Researcher: What surface does the binder cover on this cyanobacterial dethiobiotin synthetase?

Target: MDFDTAHQFLLQQTLSSTDDQRETFIACLRRGKPPLPGQVTSLILALKVLDDGLKDEPVLDRTLLKALLVLIDDSTHLYRQGVAEGVFWPPLLADDLTRLRQSARTIMTGQTN

Starting binder: MIGEIKKLFNQALDLTKQGGKTTSRKKRDELAAKFAKILKKLIKLVREEARRQGKSEDEVDMAEEIVREKLIVVQYKEMKKAAKRR

Here is the predicted structure of the unmutated complex.
């Protein structure tokens, strides 16, 4: 997966509107459904590619930052909202969301931890 | 090491199956906590086994993702069964 493909995939999965017919990562969470198989794995790989490609960049694109905040803030909010509403999330999802948040934070801070 | 990996993977599947058979949120939360502990051990062993086989760190990362993907497919299947149970 090259950098441009990883970038486009991240934006597609996090910034899709409610009008988008695709079952993107964030659209699934909005509907109280777990992400489709492969979505989290592909996001983790895309974030690794982006982290490697951006480690020397002192400034991040605004649209990229918006996508990363969706992974950190919006995903957490939607998960917690689903719990409160009685949604049964797969047990693996909580761990997956933690991994996605950590990867997004690493890109934003420029740290490898 | 491969035998322990299979044991932990099967334990994770059993916890998932138990979660699908109950409607109690409290019991599901307890099972999810047990699953998280088993998952941590399983991923550690999967990564160690991949390294023992001489795989690169990128290949070790991929081995972890493959195991996680296998587990999520089963969890989605069990969730569909649970939704159909009355």
């Amino acid at each position: 997966m090259d950098f441009d493909t990883a970038h486009q995939f991240l934006l597609q999965q996090t910034l899709s509107s409610t009008d988008d017919q695709r079952e993107t990562f964030i659209a699934c969470l909005r509907r109280g459904k777990p992400p489709l198989p492969g979505q989290v794995t592909s996001l983790i790989l895309a974030l690794k590619v982006l982290d490697d490609g951006l480690k020397d960049e002192p400034v991040l694109d605004r649209t990229l930052l918006k996508a990363l905040l969706v992974l950190i803030d919006d995903s957490t909010h939607l998960y917690r909202q689903g719990v409160a509403e009685g949604v049964f999330w797969p047990p693996l999802l909580a761990d997956d969301l933690t991994r996605l948040r950590q990867s997004a934070r690493t890109i934003m801070t420029g740290q490898t931890n | 090491m491969i035998g322990e990996i299979k044991k932990l993977f099967n334990q994770a599947l059993d916890l998932t199956k138990q979660g699908g058979k109950t409607t109690s949120r409290k019991k599901r939360d307890e099972l999810a906590a047990k699953f998280a502990k088993i998952l941590k051990k399983l991923i550690k062993l999967v990564r160690e086994e991949a390294r023992r086989q001489g795989k690169s760190e990128d290949e070790v990362d991929m081995a972890e993702e493959i195991v996680r993907e296998k587990l999520i497919v089963v969890q989605y299947k069990e969730m569909k069964k649970a939704a159909k149970r009355r």

Modeller: It covers two proline-rich target loops, around P34 to G38 and G86 to P90, and neighbouring helices bearing L92 and the charged K48, D95, D96 and R99. All structures and outcomes here are model predictions, so experiments might show different binding effects.

Researcher: Each round changes the parent, the best binder so far. What does R28F do, in helix 2?

Modeller: It is predicted to be strongly advantageous, and becomes the parent. Arginine lay against target F88; phenylalanine keeps that contact and adds P91, while binder R25 gains contacts with target V87 and F88. An aromatic ring probably suits this nonpolar patch better than a charge.

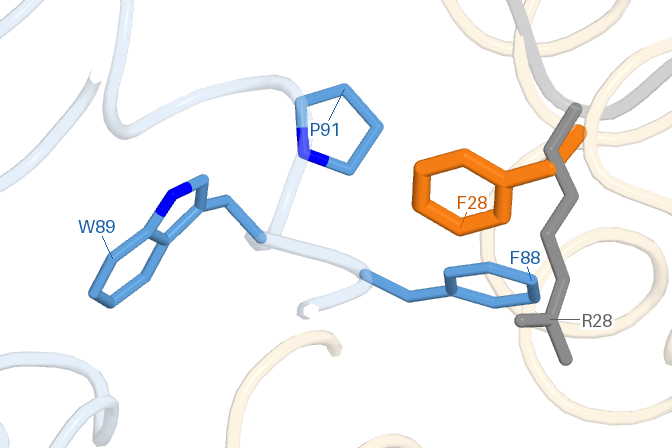
R28F beside target F88, W89 and P91, with the old side chain gray, the new one orange and target residues blue. These views use one predicted model apiece and draw its polar contacts as dashes; a bond that most other predictions lack is treated as absent in the text.

Researcher: And Q75E with Y76H, in helix 3?

Modeller: The pair is predicted to be advantageous and is carried forward. E75 keeps glutamine's contact with target P90 and its hydrogen bond to the L92 backbone, and now also rests against L92. The smaller H76 retains only P37 from tyrosine's spread over target P34 to P37, and binder F28 trades target P91 for W89. Neither change can be credited alone.

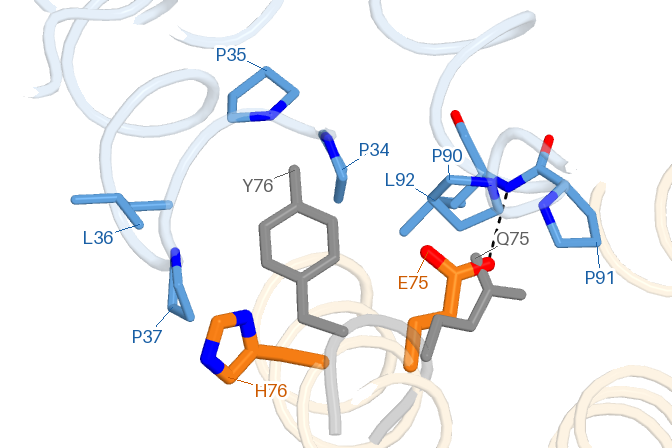
Q75E and Y76H with target P34 to P37 and P90 to L92.

Researcher: What about F35Y in helix 2, together with E75L?

Modeller: That combination is predicted to be severely damaging. Y35 meets target P91 and L92 as phenylalanine did, but L75 keeps only P90. Leucine's side chain cannot hydrogen-bond to the L92 backbone, a plausible cost, though the added hydroxyl at 35 may also matter.

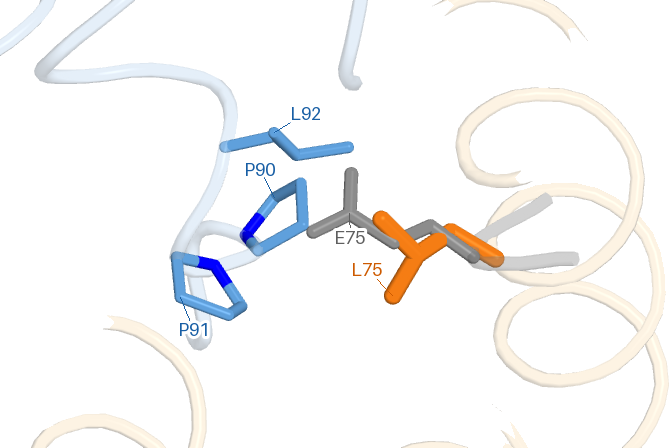
E75L beside target P90, P91 and L92.

Researcher: How does I72Y fare, in helix 3?

Modeller: This change is predicted to be advantageous, giving a new parent. Isoleucine touched target P37 and L92. Tyrosine extends to P35 and P90 too, and hydrogen-bonds to the P35 backbone, apparently tying both loops to the binder. Binder H76 gains target P34 and L36, and F28 returns from W89 to P91.

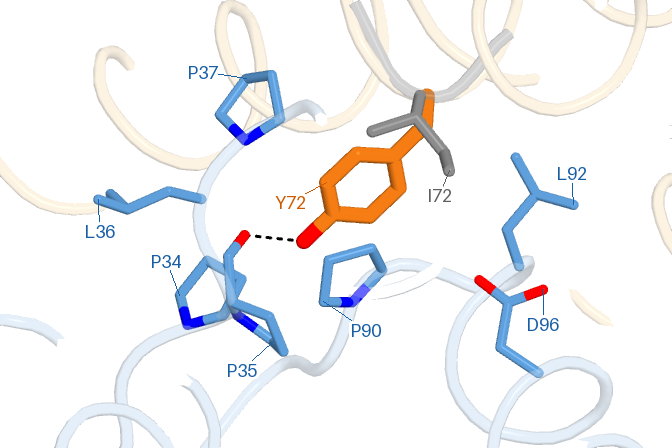
I72Y among target P34 to P37, P90, L92 and D96.

Researcher: What follows from L71N and E75P, on the same helix?

Modeller: Together they are predicted to be highly damaging. L71 only grazed target L92, whereas N71 meets P90 and L92 and bonds to the L92 backbone. However, P75 loses glutamate's contacts, and binder F28, F35 and L39 each lose some target contact. Proline may distort the helix, although this round cannot separate the changes.

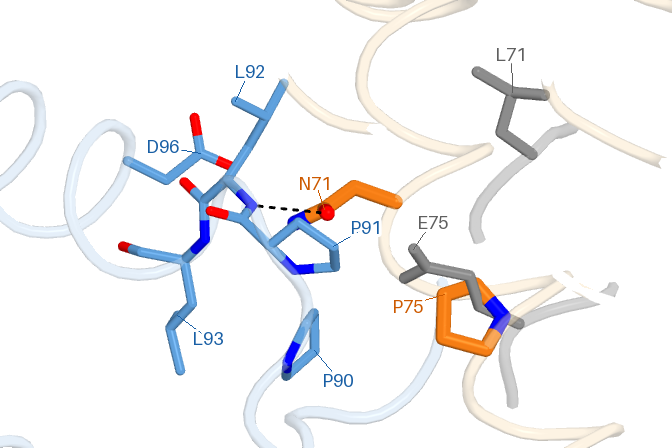
L71N and E75P near target P90 to L93 and D96, with the old binder laid onto the new pose.

Researcher: Suppose helix 3 takes D58N and R68N?

Modeller: The result is predicted to be very damaging, with no reliable placement of the binder. In the parent, D58 forms a salt bridge with target K48, and R68 with D95 and D96. Neutral asparagines cannot make these charge pairs, which may anchor the helix.

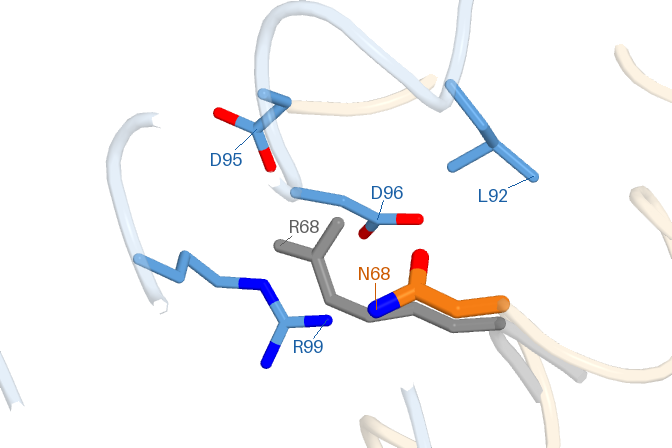
R68N near target L92, D95, D96 and R99, with the variant laid onto the parent's pose.

Researcher: And L71A with Y72K?

Modeller: This pairing is predicted to be heavily damaging. Alanine, like leucine, scarcely reaches target L92. K72 leaves the prolines for a hydrogen bond with target T41 and a salt bridge with D96, near the like-charged R99. Binder R68 loses its own bridge to D96, so lysine may be competing with it.

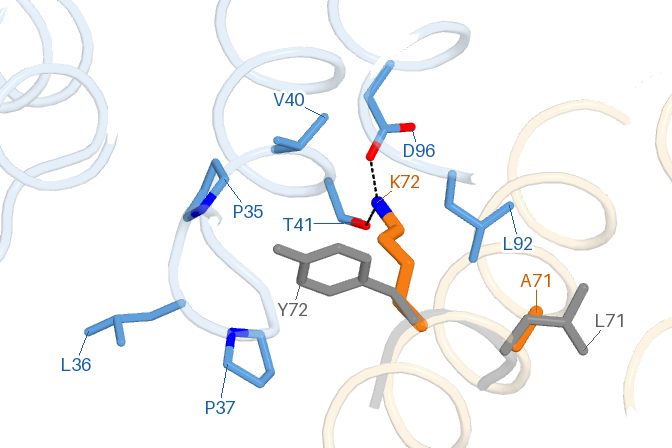
L71A and Y72K with target P35 to P37, V40, T41, L92 and D96.

Researcher: What happens with E64Y and E69K, also in helix 3?

Modeller: They are predicted to be damaging. Y64 leans on target R99, which glutamate hardly reached, but K69 gives up hydrogen bonds to target T41 and the G38 backbone. Those losses could matter, as could replacing acids near the positive R99.

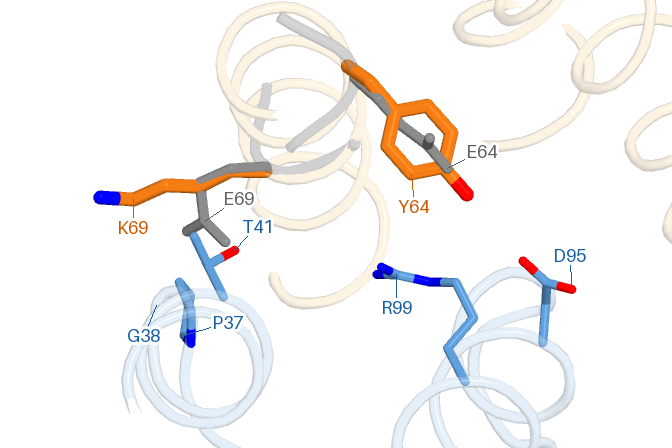
E64Y and E69K with target P37, G38, T41, D95 and R99.

Researcher: Does M62L, in that helix, make a difference?

Modeller: It is predicted to be tolerated, with no real change, so the parent stays. Methionine rests on target L45, while the shorter leucine has no consistent contact. That hydrophobic touch seems dispensable.

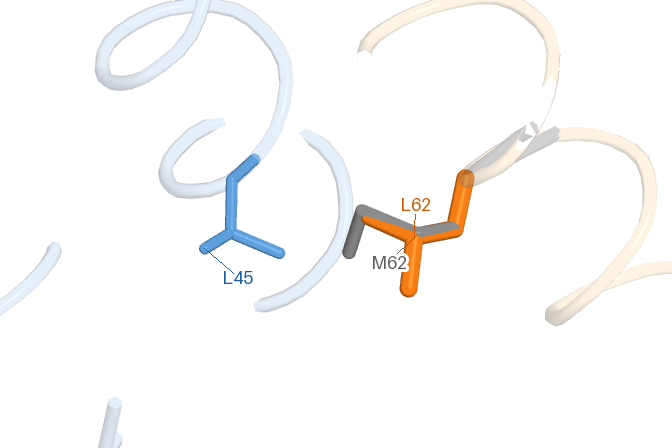
M62L beside target L45.

Researcher: What about R25K, in helix 2?

Modeller: Lysine is predicted to be neutral and is not adopted. It still lies against target F88 but lacks arginine's hydrogen bonds to the G86 and V87 backbone, suggesting these add little.

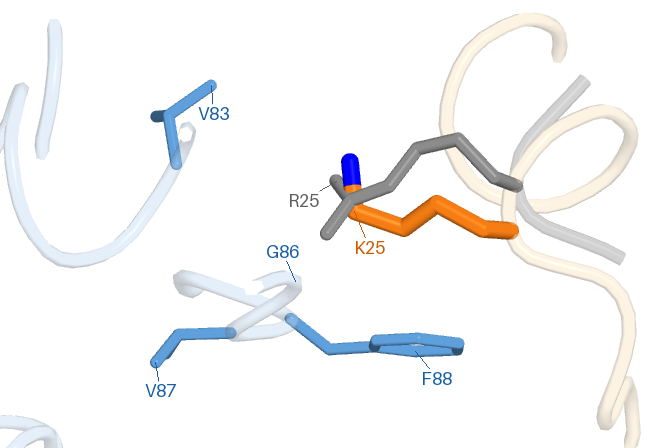
R25K with target V83, G86, V87 and F88.

Researcher: And L39M, further along that helix?

Modeller: The swap is predicted to be tolerated, without gain. Methionine keeps leucine's hydrophobic contact with target L92 but not its contact with D95. Binder R68 also loses its bridge to target D96, evidently at little cost.

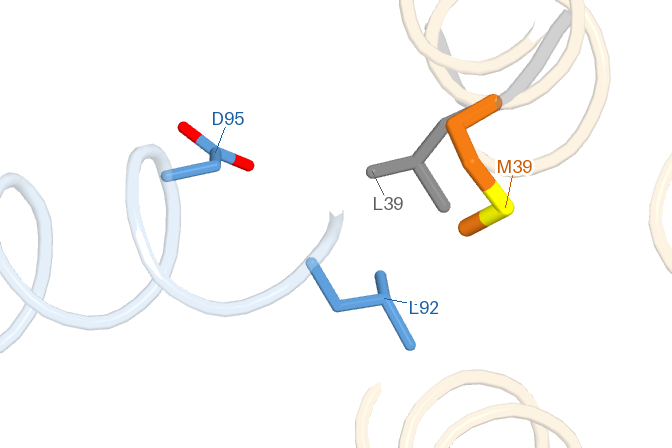
L39M beside target L92 and D95.

Researcher: How about H76I?

Modeller: This too is predicted to be neutral, and histidine stays. Of target P34, L36 and P37, isoleucine retains only P34. New contacts from binder E65, E69 and M79 to target T41, P37 and P34, respectively, may compensate.

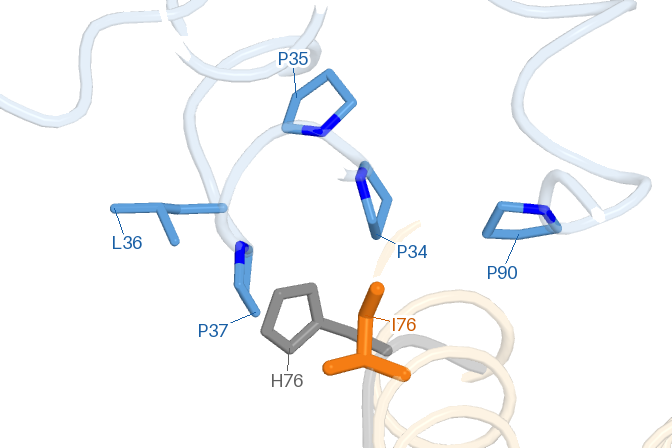
H76I with target P34 to P37 and P90.

Researcher: What does R68H do?

Modeller: It is predicted to be severely damaging, and the binder sits differently. Arginine paired with target D95 and D96 while lying against R99, despite their like charges. Histidine merely brushes target P34 and P90. Shorter and mostly uncharged, it probably cannot hold the acidic patch, consistent with the round containing R68N.

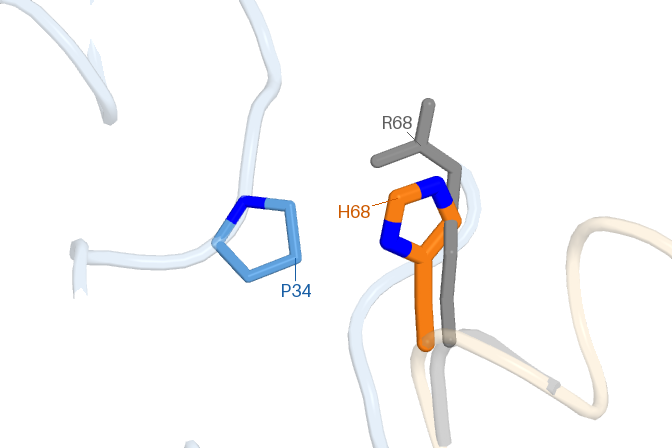
R68H near target P34, with the old binder laid onto the new pose.

Researcher: And E69Y?

Modeller: Tyrosine is predicted to be tolerated, leaving the parent in place. It exchanges glutamate's hydrogen bonds to target G38 and T41 for ring contact with P37 and G38. Those bonds thus seem replaceable; the earlier lysine offered neither bonds nor close packing.

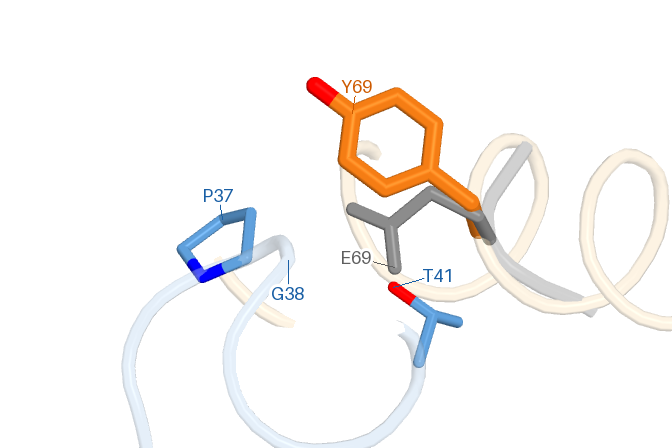
E69Y beside target P37, G38 and T41.

Researcher: What is the effect of Y72F?

Modeller: Removing the hydroxyl is predicted to be damaging. The ring still meets target P35, P37 and L92, but P90 contact and the bond to the P35 backbone disappear, and binder H76 loses target L36. The hydroxyl likely helps seat the ring.

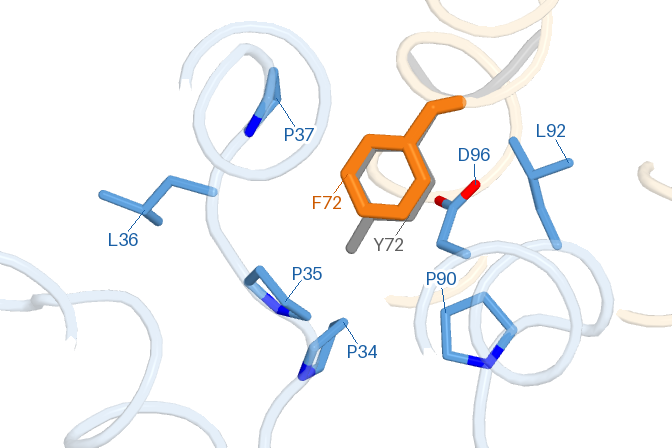
Y72F among target P34 to P37, P90, L92 and D96.

Researcher: And Y72L?

Modeller: Leucine is predicted to be far more damaging. It keeps only target P37 and L92, losing P35, P90 and the hydrogen bond, while binder F28 slips from target P91 to W89. Both the ring's reach and its hydroxyl appear to count.

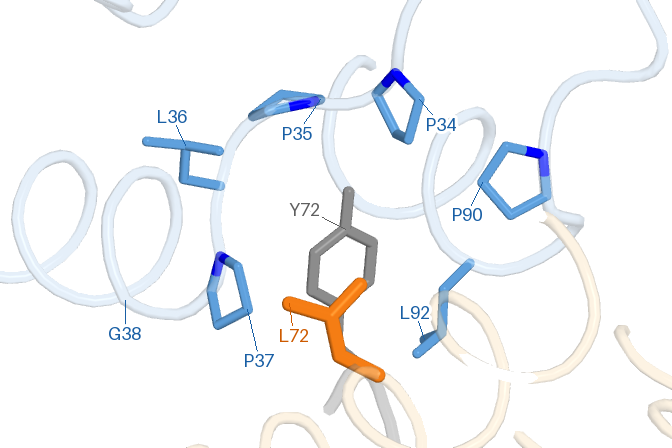
Y72L among target P34 to G38, P90 and L92.

Researcher: Which design comes out best overall?

Modeller: The one carrying R28F, Q75E, Y76H and I72Y. It is predicted to be far better than the start, with a confidently modelled interface.

Final binder: MIGEIKKLFNQALDLTKQGGKTTSRKKFDELAAKFAKILKKLIKLVREEARRQGKSEDEVDMAEEIVREKLYVVEHKEMKKAAKRR

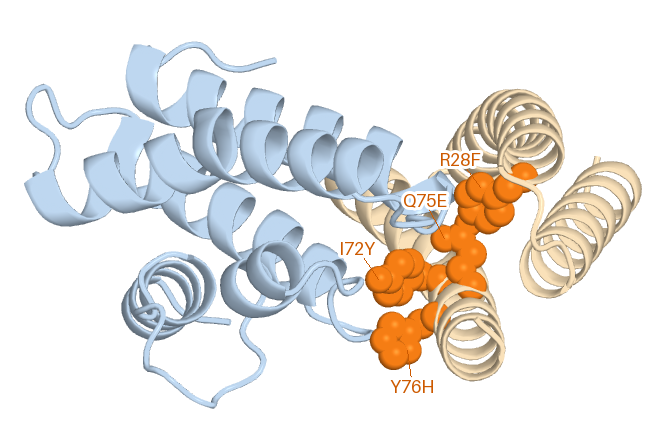
The final complex, with the target pale blue, the binder pale orange and side chains differing from the start as orange spheres.

Researcher: So what does this target want from a binder?

Modeller: The predictions favor phenylalanine at binder position 28 against target F88 and P91, tyrosine at 72 spanning the proline-rich loops and bonding to the P35 backbone, and arginine at 68 facing D95 and D96. They also favor keeping hydrophobic residues at 35 and 39 against target L92, and a hydrogen-bonding side chain such as glutamate at 75, though that evidence is less direct. Binder positions 25, 62, 69 and 76 have some latitude. The predictions argue against short, uncharged residues at 68 and against losing the ring or hydroxyl at 72. From paired changes only, they also caution against leucine or proline at 75 and lysine at 69 or 72.